Target, the Staphylococcus endoribonuclease YoeB: MTQEINRNDEESAKQQRLLDNIFTNCLGKYPDYLNNQSDDNDIDKEGLEERKYLLKTAANREHLARCIRDYVNGGLVKVLVDESMLIDFTESANQDHTHFKSRNKELVEKFNKRVQQIKGNIPFDEDNKPVPLMVKRVKCGGFKSIAIDDIHRLVFKVVENRLIIVSCYYHTI

Starting minibinder: SEEELIRMAERLEELADRMSPGEVFEAFMRLAYKYLASAGLLSPRLLELLQRVAKARSPEEFKERVKEFAREVIREARARQ

Folding the sequences together gives this model.
């Protein structure tokens, strides 16, 4: 009885990993071959390069799989960002955010700025110069991505005027 | 629950042709994960149909194979009631 239950749990976990692999290759859109078609008029080379970058390391690929599973299963949490914005995060994205919020002030400042830019709030800097134009949003499958810095990406989706942060930290090997 | 699985699968089968391929894919993902959580395991037949969906070569073929998957979910869920 107990041994049989443990075997079913292991096979179920194996099948969940199979689903994760299938769905992560498309980043929330139908199979890669179909995503490379230009019949949408929005598929471009930048989107293909961003998908390659997001899936480049095994660690980040596994991280995105967890994020996508959280998103699909409704594993979202509401987080107060920059003391002013209530934003939905996947549980996996929130773990990373919680971790770097207290340990990397430069990263959290850049992250907060990107969230503000997505929501259309563009703060002026201290010397009253115009804030730089919004960082280019890259369409990568069923999600969008913008750079937080040279390494990290904010992967997100907007559903019914709500911002959902799928991933906000790039995991290296 | 089996009833929730059946409702999800029936909606997907009914609405797939009116949905974008991306919307169909998200609904398919939700159904597959929900089935696994509810039933504990995907049957050999559902695994076969899942692989056929993953190998679709056009939006039309993709939607048809997702509908085939959904019909099998309905059949199997009803058999468990």
């Amino acid at each position: 009885m107990t041994q049989e239950i443990n075997r079913n749990d292991e096979e179920s976990a194996k099948q969940q990993r199979l689903l994760d692999n299938i769905f992560t290759n498309c980043l929330g859109k139908y199979p890669d071959y179909l995503n490379n078609q230009s019949d949408d008029n929005d598929i471009d080379k930048e989107g293909l390069e961003e998908r390659k970058y997001l899936l480049k390391t095994a660690a980040n690929r596994e991280h995105l799989a967890r994020c996508i599973r959280d998103y699909v299963n409704g594993g979202l949490v509401k987080v107060l960002v920059d003391e002013s914005m209530l934003i939905d995060f996947t549980e996996s994205a929130n773990q990373d955010h919680t971790h770097f919020k207290s340990r990397n002030k430069e990263l959290v400042e850049k992250f907060n700025k990107r969230v503000q830019q997505i929501k259309g709030n563009i703060p002026f800097d201290e010397d009253n110069k115009p804030v730089p134009l919004m960082v280019k949003r890259v369409k990568c499958g069923g999600f969008k991505s913008i750079a937080i810095d040279d390494i990290h990406r904010l992967v997100f989706k907007v559903v019914e005027n709500r911002l959902i942060i799928v991933s906000c930290y790039y995991h290296t090997i | 629950s089996e009833e929730e699985l059946i409702r999800m699968a029936e909606r997907l089968e009914e609405l797939a042709d009116r949905m974008s391929p991306g919307e169909v894919f998200e609904a398919f993902m939700r159904l597959a994960y929900k089935y696994l959580a509810s039933a504990g395991l995907l049957s050999p037949r559902l695994l076969e149909l899942l692989q056929r969906v993953a190998k679709a070569r056009s939006p039309e073929e993709f939607k048809e194979r997702v509908k085939e998957f959904a019909r099998e979910v309905i059949r199997e869920a009803r058999a468990r009631q």

The site is a largely helical surface of YoeB, where nonpolar Leu19, Ile22, Phe23 and Val72 lie among polar Gln15, Asp20 and Lys157. The binder meets it mainly through helices 2 and 3 and the loop between them. All structures and effects here come from computation, not experiment. Every change is made in the binder's parent sequence, the best design so far.

## Variant 1

What does p.Leu42Lys + p.Val53Thr do?

Prediction: Binding weakens greatly. Loop residue Leu42 hydrogen-bonds through its backbone to target Gln15, while Val53 in helix 3 has no lasting target contact. The variant cannot be placed reliably. Either polar replacement might disturb the binder's own packing.

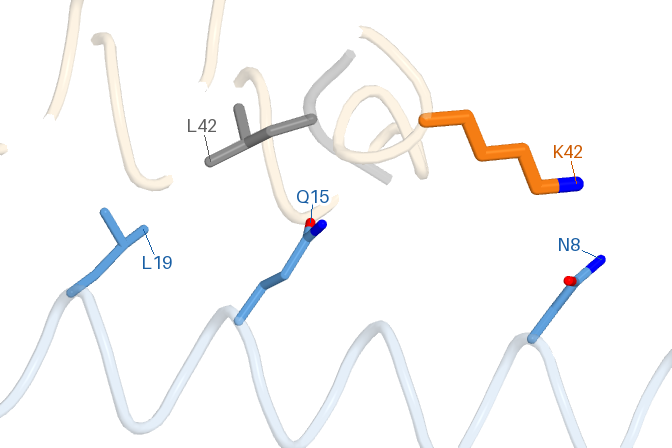
p.Leu42Lys overlaid on the parent pose near target Gln15 and Leu19, with the old side chain gray, the new one orange and target residues blue. These views use one predicted model apiece and draw its polar contacts as dashes; the discussion ignores those that don't recur across predictions.

## Variant 2

How does p.Gln51Met in helix 3 fare?

Prediction: It weakens binding. Gln51 grazes target Leu18, whereas methionine rests against target Ile22, and binder Ala32 gains target Phe23. These added nonpolar contacts do not explain the setback.

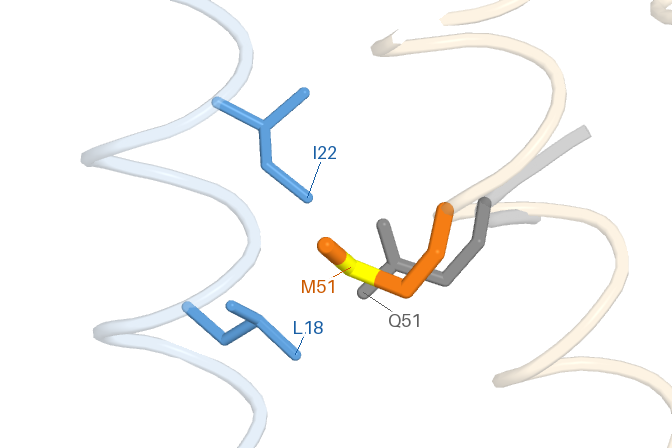
p.Gln51Met beside target Leu18 and Ile22.

## Variant 3

What follows from p.Phe25Lys + p.Gly40Asn?

Prediction: Much weaker binding is expected. Phe25 in helix 2 covers target Phe23 and Cys26, and the backbone of loop residue Gly40 bonds to target Ser12. No dependable pose emerges. A charge may suit that nonpolar patch poorly, or the loop may need glycine's flexibility.

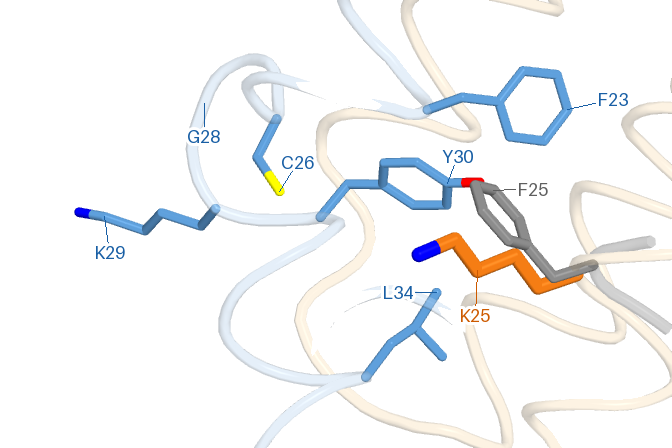
p.Phe25Lys near target Phe23, Cys26 and Tyr30.

## Variant 4

What is the effect of p.Ala32Lys + p.Leu41Ala?

Prediction: The pair weakens binding sharply. Ala32 in helix 2 sits against target Leu19, and loop residue Leu41 against target Glu11 and Ser12. The variant's placement is uncertain. Lysine may crowd a tight spot, although the shortened loop side chain could also contribute.

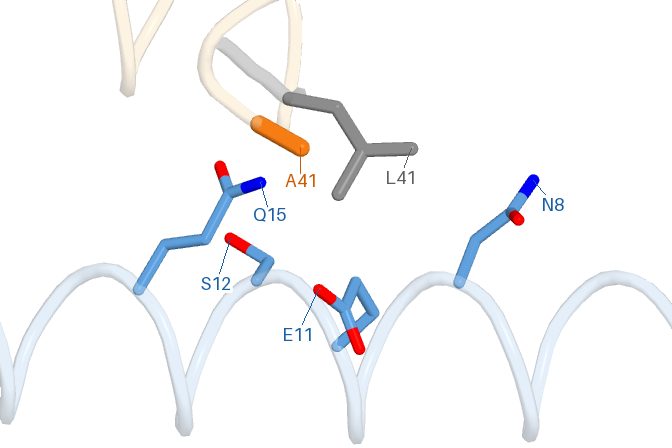
p.Leu41Ala overlaid on the parent pose near target Glu11, Ser12 and Gln15.

## Variant 5

What happens with p.Ala32Phe alone?

Prediction: Binding is far weaker. The alanine's fit against target Leu19 gives way to a complex with no trustworthy pose. Phenylalanine is nonpolar, so size is the likelier problem, which would also fit the lysine result.

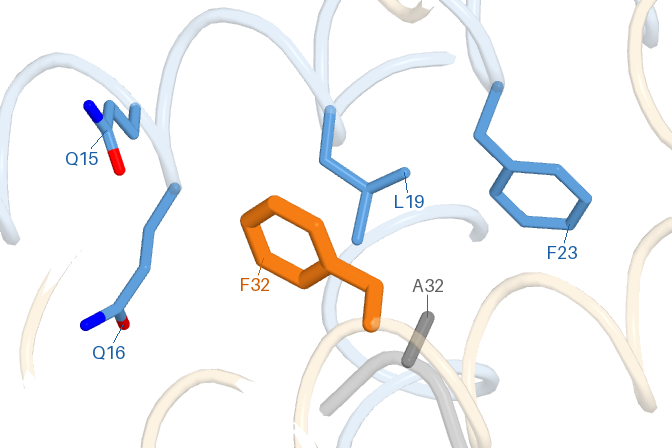
p.Ala32Phe near target Leu19 and Phe23.

## Variant 6

How does p.Pro21Trp + p.Gln51Glu compare?

Prediction: It strengthens binding and becomes the parent sequence. Pro21 in helix 2 has no persistent target contact, but tryptophan lies against target Cys26, Leu27 and Tyr30. Glu51 gives up glutamine's faint touch on target Leu18. The binder shifts, bringing its Phe25 to target Leu27, its Leu42 to target Leu19, and its Ala56 backbone to target Lys29. The broad indole ring plausibly extends the nonpolar interface, though neither change is tested alone.

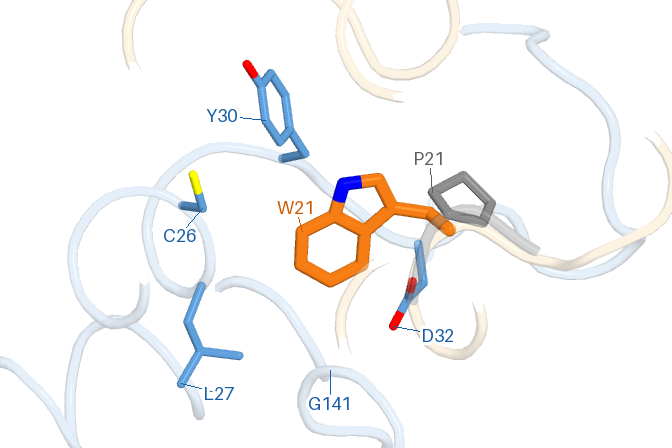
p.Pro21Trp near target Cys26, Leu27 and Tyr30, with the earlier binder overlaid on the variant's pose.

## Variant 7

What comes of p.Phe25Val + p.Leu36Gln, both in helix 2?

Prediction: Binding weakens. Phe25 spans target Phe23, Cys26 and Leu27, while valine only brushes Cys26. Leu36 lies along target Gln15, Gln16 and Leu19; glutamine keeps Leu19 and hydrogen-bonds to Gln16. The new bond seemingly cannot offset the lost nonpolar coverage.

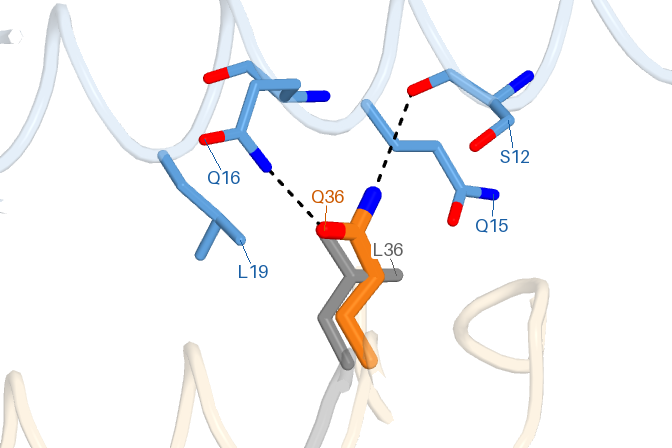
p.Leu36Gln beside target Gln15, Gln16 and Leu19.

## Variant 8

What do the loop changes p.Leu41Asp + p.Ala56Lys do?

Prediction: Together they weaken binding. Asp41 leaves target Glu11 and Ser12 and merely skims Gln15, perhaps repelled by the glutamate. Lys56 lacks alanine's backbone hydrogen bonds to target Lys29 and Tyr30. Binder Gly40 also loses its bond to target Ser12, so both loops appear to loosen.

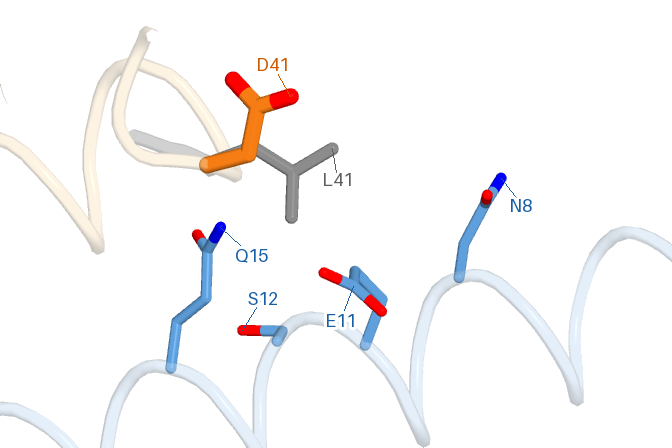
p.Leu41Asp near target Glu11, Ser12 and Gln15.

## Variant 9

What does p.Leu41His + p.Pro59Phe bring?

Prediction: Binding strengthens, and both changes carry forward. His41 trades leucine's packing for light contact with target Glu11 and Gln15. In helix 4, Pro59 rests on target Tyr30 and Tyr33, whereas phenylalanine just reaches Tyr33 and Gln37. Elsewhere, binder Phe25, Tyr33 and Leu47 gain target Ile68, Asn73 and Leu18, respectively, while backbone bonds to target Lys29 disappear. Any benefit may be indirect, since the new side chains contact little.

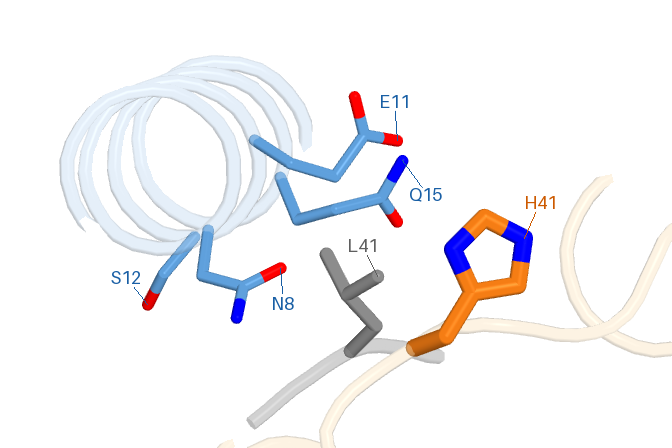
p.Leu41His near target Glu11, Ser12 and Gln15.

## Variant 10

How does p.Phe28Leu in helix 2 fare?

Prediction: This change strengthens binding and enters the parent sequence. Both side chains meet target Phe23, and a few contacts elsewhere lapse, including binder Met29 with target Val72. Leucine may fit more comfortably, but the contacts do not account for the gain.

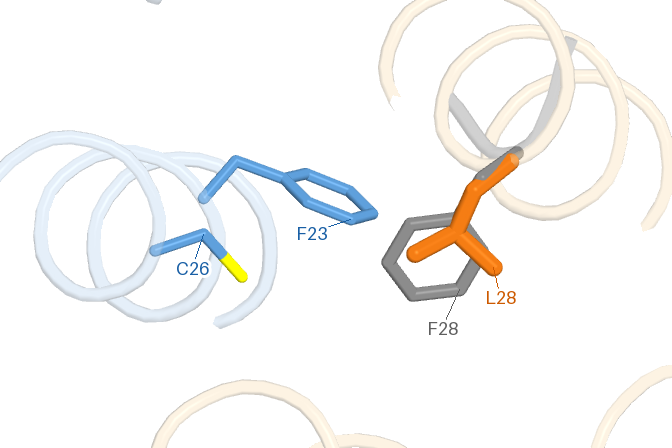
p.Phe28Leu beside target Phe23 and Cys26.

## Variant 11

What follows from p.Arg18Trp + p.Gly22Asn?

Prediction: A large loss of binding is expected. Loop residue Arg18 makes a backbone hydrogen bond to target Lys139, which tryptophan lacks. Gly22 in helix 2 scarcely meets target Met134; asparagine presses against the target's Cys140 to Gly142 loop and bonds to its backbone. That close approach may strain the fit, but either change could be responsible.

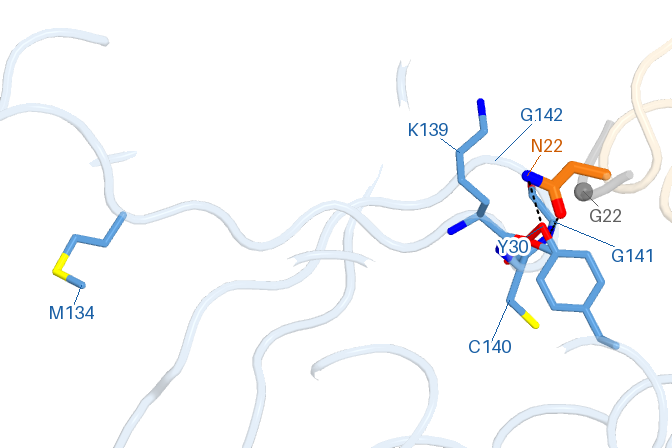
p.Gly22Asn near target Met134, Cys140, Gly141 and Gly142.

## Variant 12

What happens with p.Trp21Pro + p.Phe59Pro, which restores both starting prolines?

Prediction: Binding weakens greatly. Trp21 covers target Leu27, Tyr30 and Tyr33 and hydrogen-bonds to that last tyrosine; proline meets only target Val135. Pro59 contacts target Tyr33 and Leu34 more fully than phenylalanine does, yet the binder shifts and its Phe25 leaves target Leu27. This supports an anchoring role for tryptophan without isolating it.

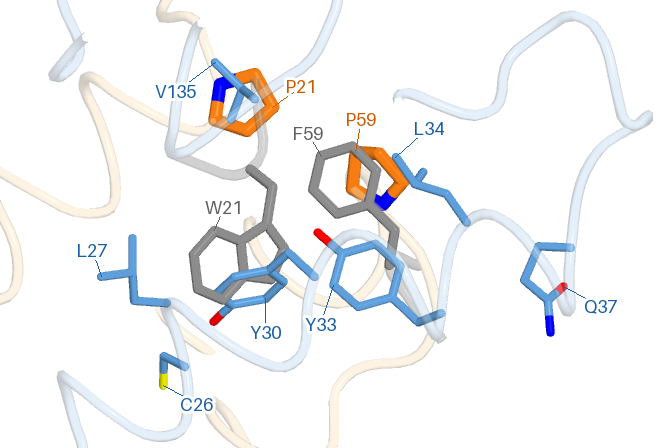
p.Trp21Pro + p.Phe59Pro near target Leu27, Tyr30, Tyr33, Leu34 and Val135.

## Variant 13

What is the effect of p.Ser20Arg?

Prediction: Binding is essentially unchanged, and the parent sequence stays. This loop serine has no regular target contact, and arginine only grazes target Asp40. Such a loose, probably exposed charge pairing seems to add little.

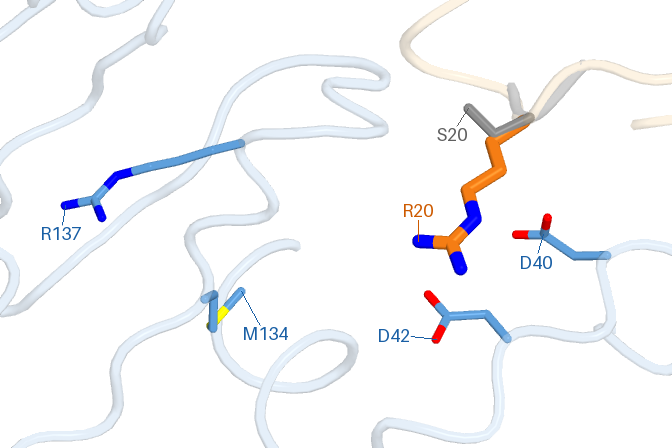
p.Ser20Arg near target Asp40 and Asp42.

## Variant 14

How does p.Glu23Gln + p.Phe25Gln in helix 2 compare?

Prediction: It weakens binding severely. Gln23 loses glutamate's contact with target Cys140. Gln25 keeps just a trace of contact with target Phe23 and none with Cys26 or Leu27. The pose moves, and binder Trp21 leaves target Leu27 and Tyr30, suggesting that the two binder rings support each other.

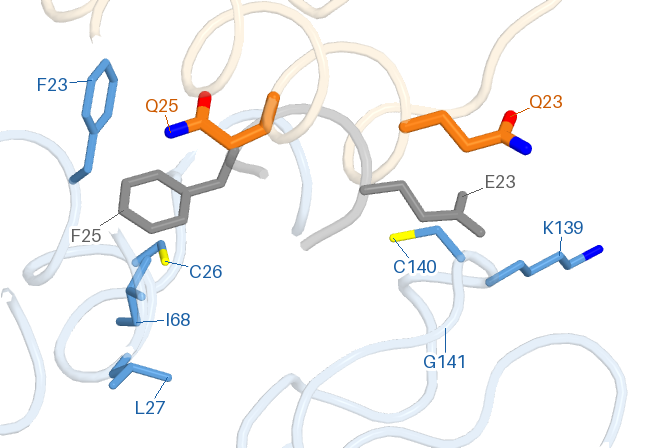
p.Glu23Gln + p.Phe25Gln near target Phe23, Cys26, Leu27 and Cys140.

## Variant 15

What does p.Arg18Gln + p.Leu47Glu do?

Prediction: Binding stays about level, so neither change is kept. Gln18 drops the backbone bond to target Lys139, while Glu47 in helix 3 touches target Leu18 as leucine does. Both positions seem tolerant, so losing that bond is unlikely by itself to explain variant 11.

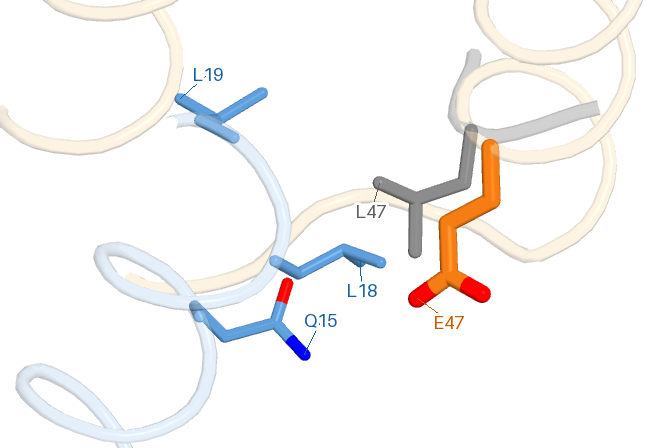
p.Leu47Glu beside target Gln15, Leu18 and Leu19.

## The resulting design

Variant 10 is the best overall, carrying p.Pro21Trp + p.Phe28Leu + p.Leu41His + p.Gln51Glu + p.Pro59Phe. Its interface is modelled with confidence, and it is predicted to bind far more strongly than the starting design.

Final sequence: SEEELIRMAERLEELADRMSWGEVFEALMRLAYKYLASAGHLSPRLLELLERVAKARSFEEFKERVKEFAREVIREARARQ

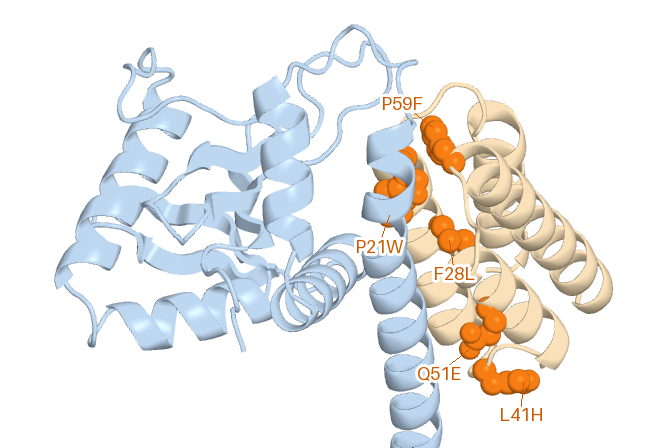
The final complex, with the target pale blue, the binder pale orange and side chains that differ from the start as orange spheres.

## What YoeB wants from a binder

The predictions favor a largely nonpolar helix 2 face, with large aromatics at binder positions 21 and 25 covering target Phe23, Cys26, Leu27, Tyr30 and Tyr33. Leucine is preferred to phenylalanine at 28, and small alanine suits 32, against target Leu19 and Phe23. Binder Met29, Tyr33, Leu36 and Leu50 complete this core. Polar links come from binder Tyr33 to target Asp20, binder Glu26 to target Lys157, and the binder Leu42 backbone to target Gln15. Of these supporting residues, Glu26, Met29, Tyr33 and Leu50 are never varied.

The predictions argue against bulk at binder position 32 and methionine at 51. Less certainly, because the changes come in pairs, they disfavor smaller or polar residues at 25, proline at 21, asparagine at 22 and aspartate at 41. Positions 20 and 47 appear more forgiving. Added contacts alone are a poor guide to predicted binding at this site.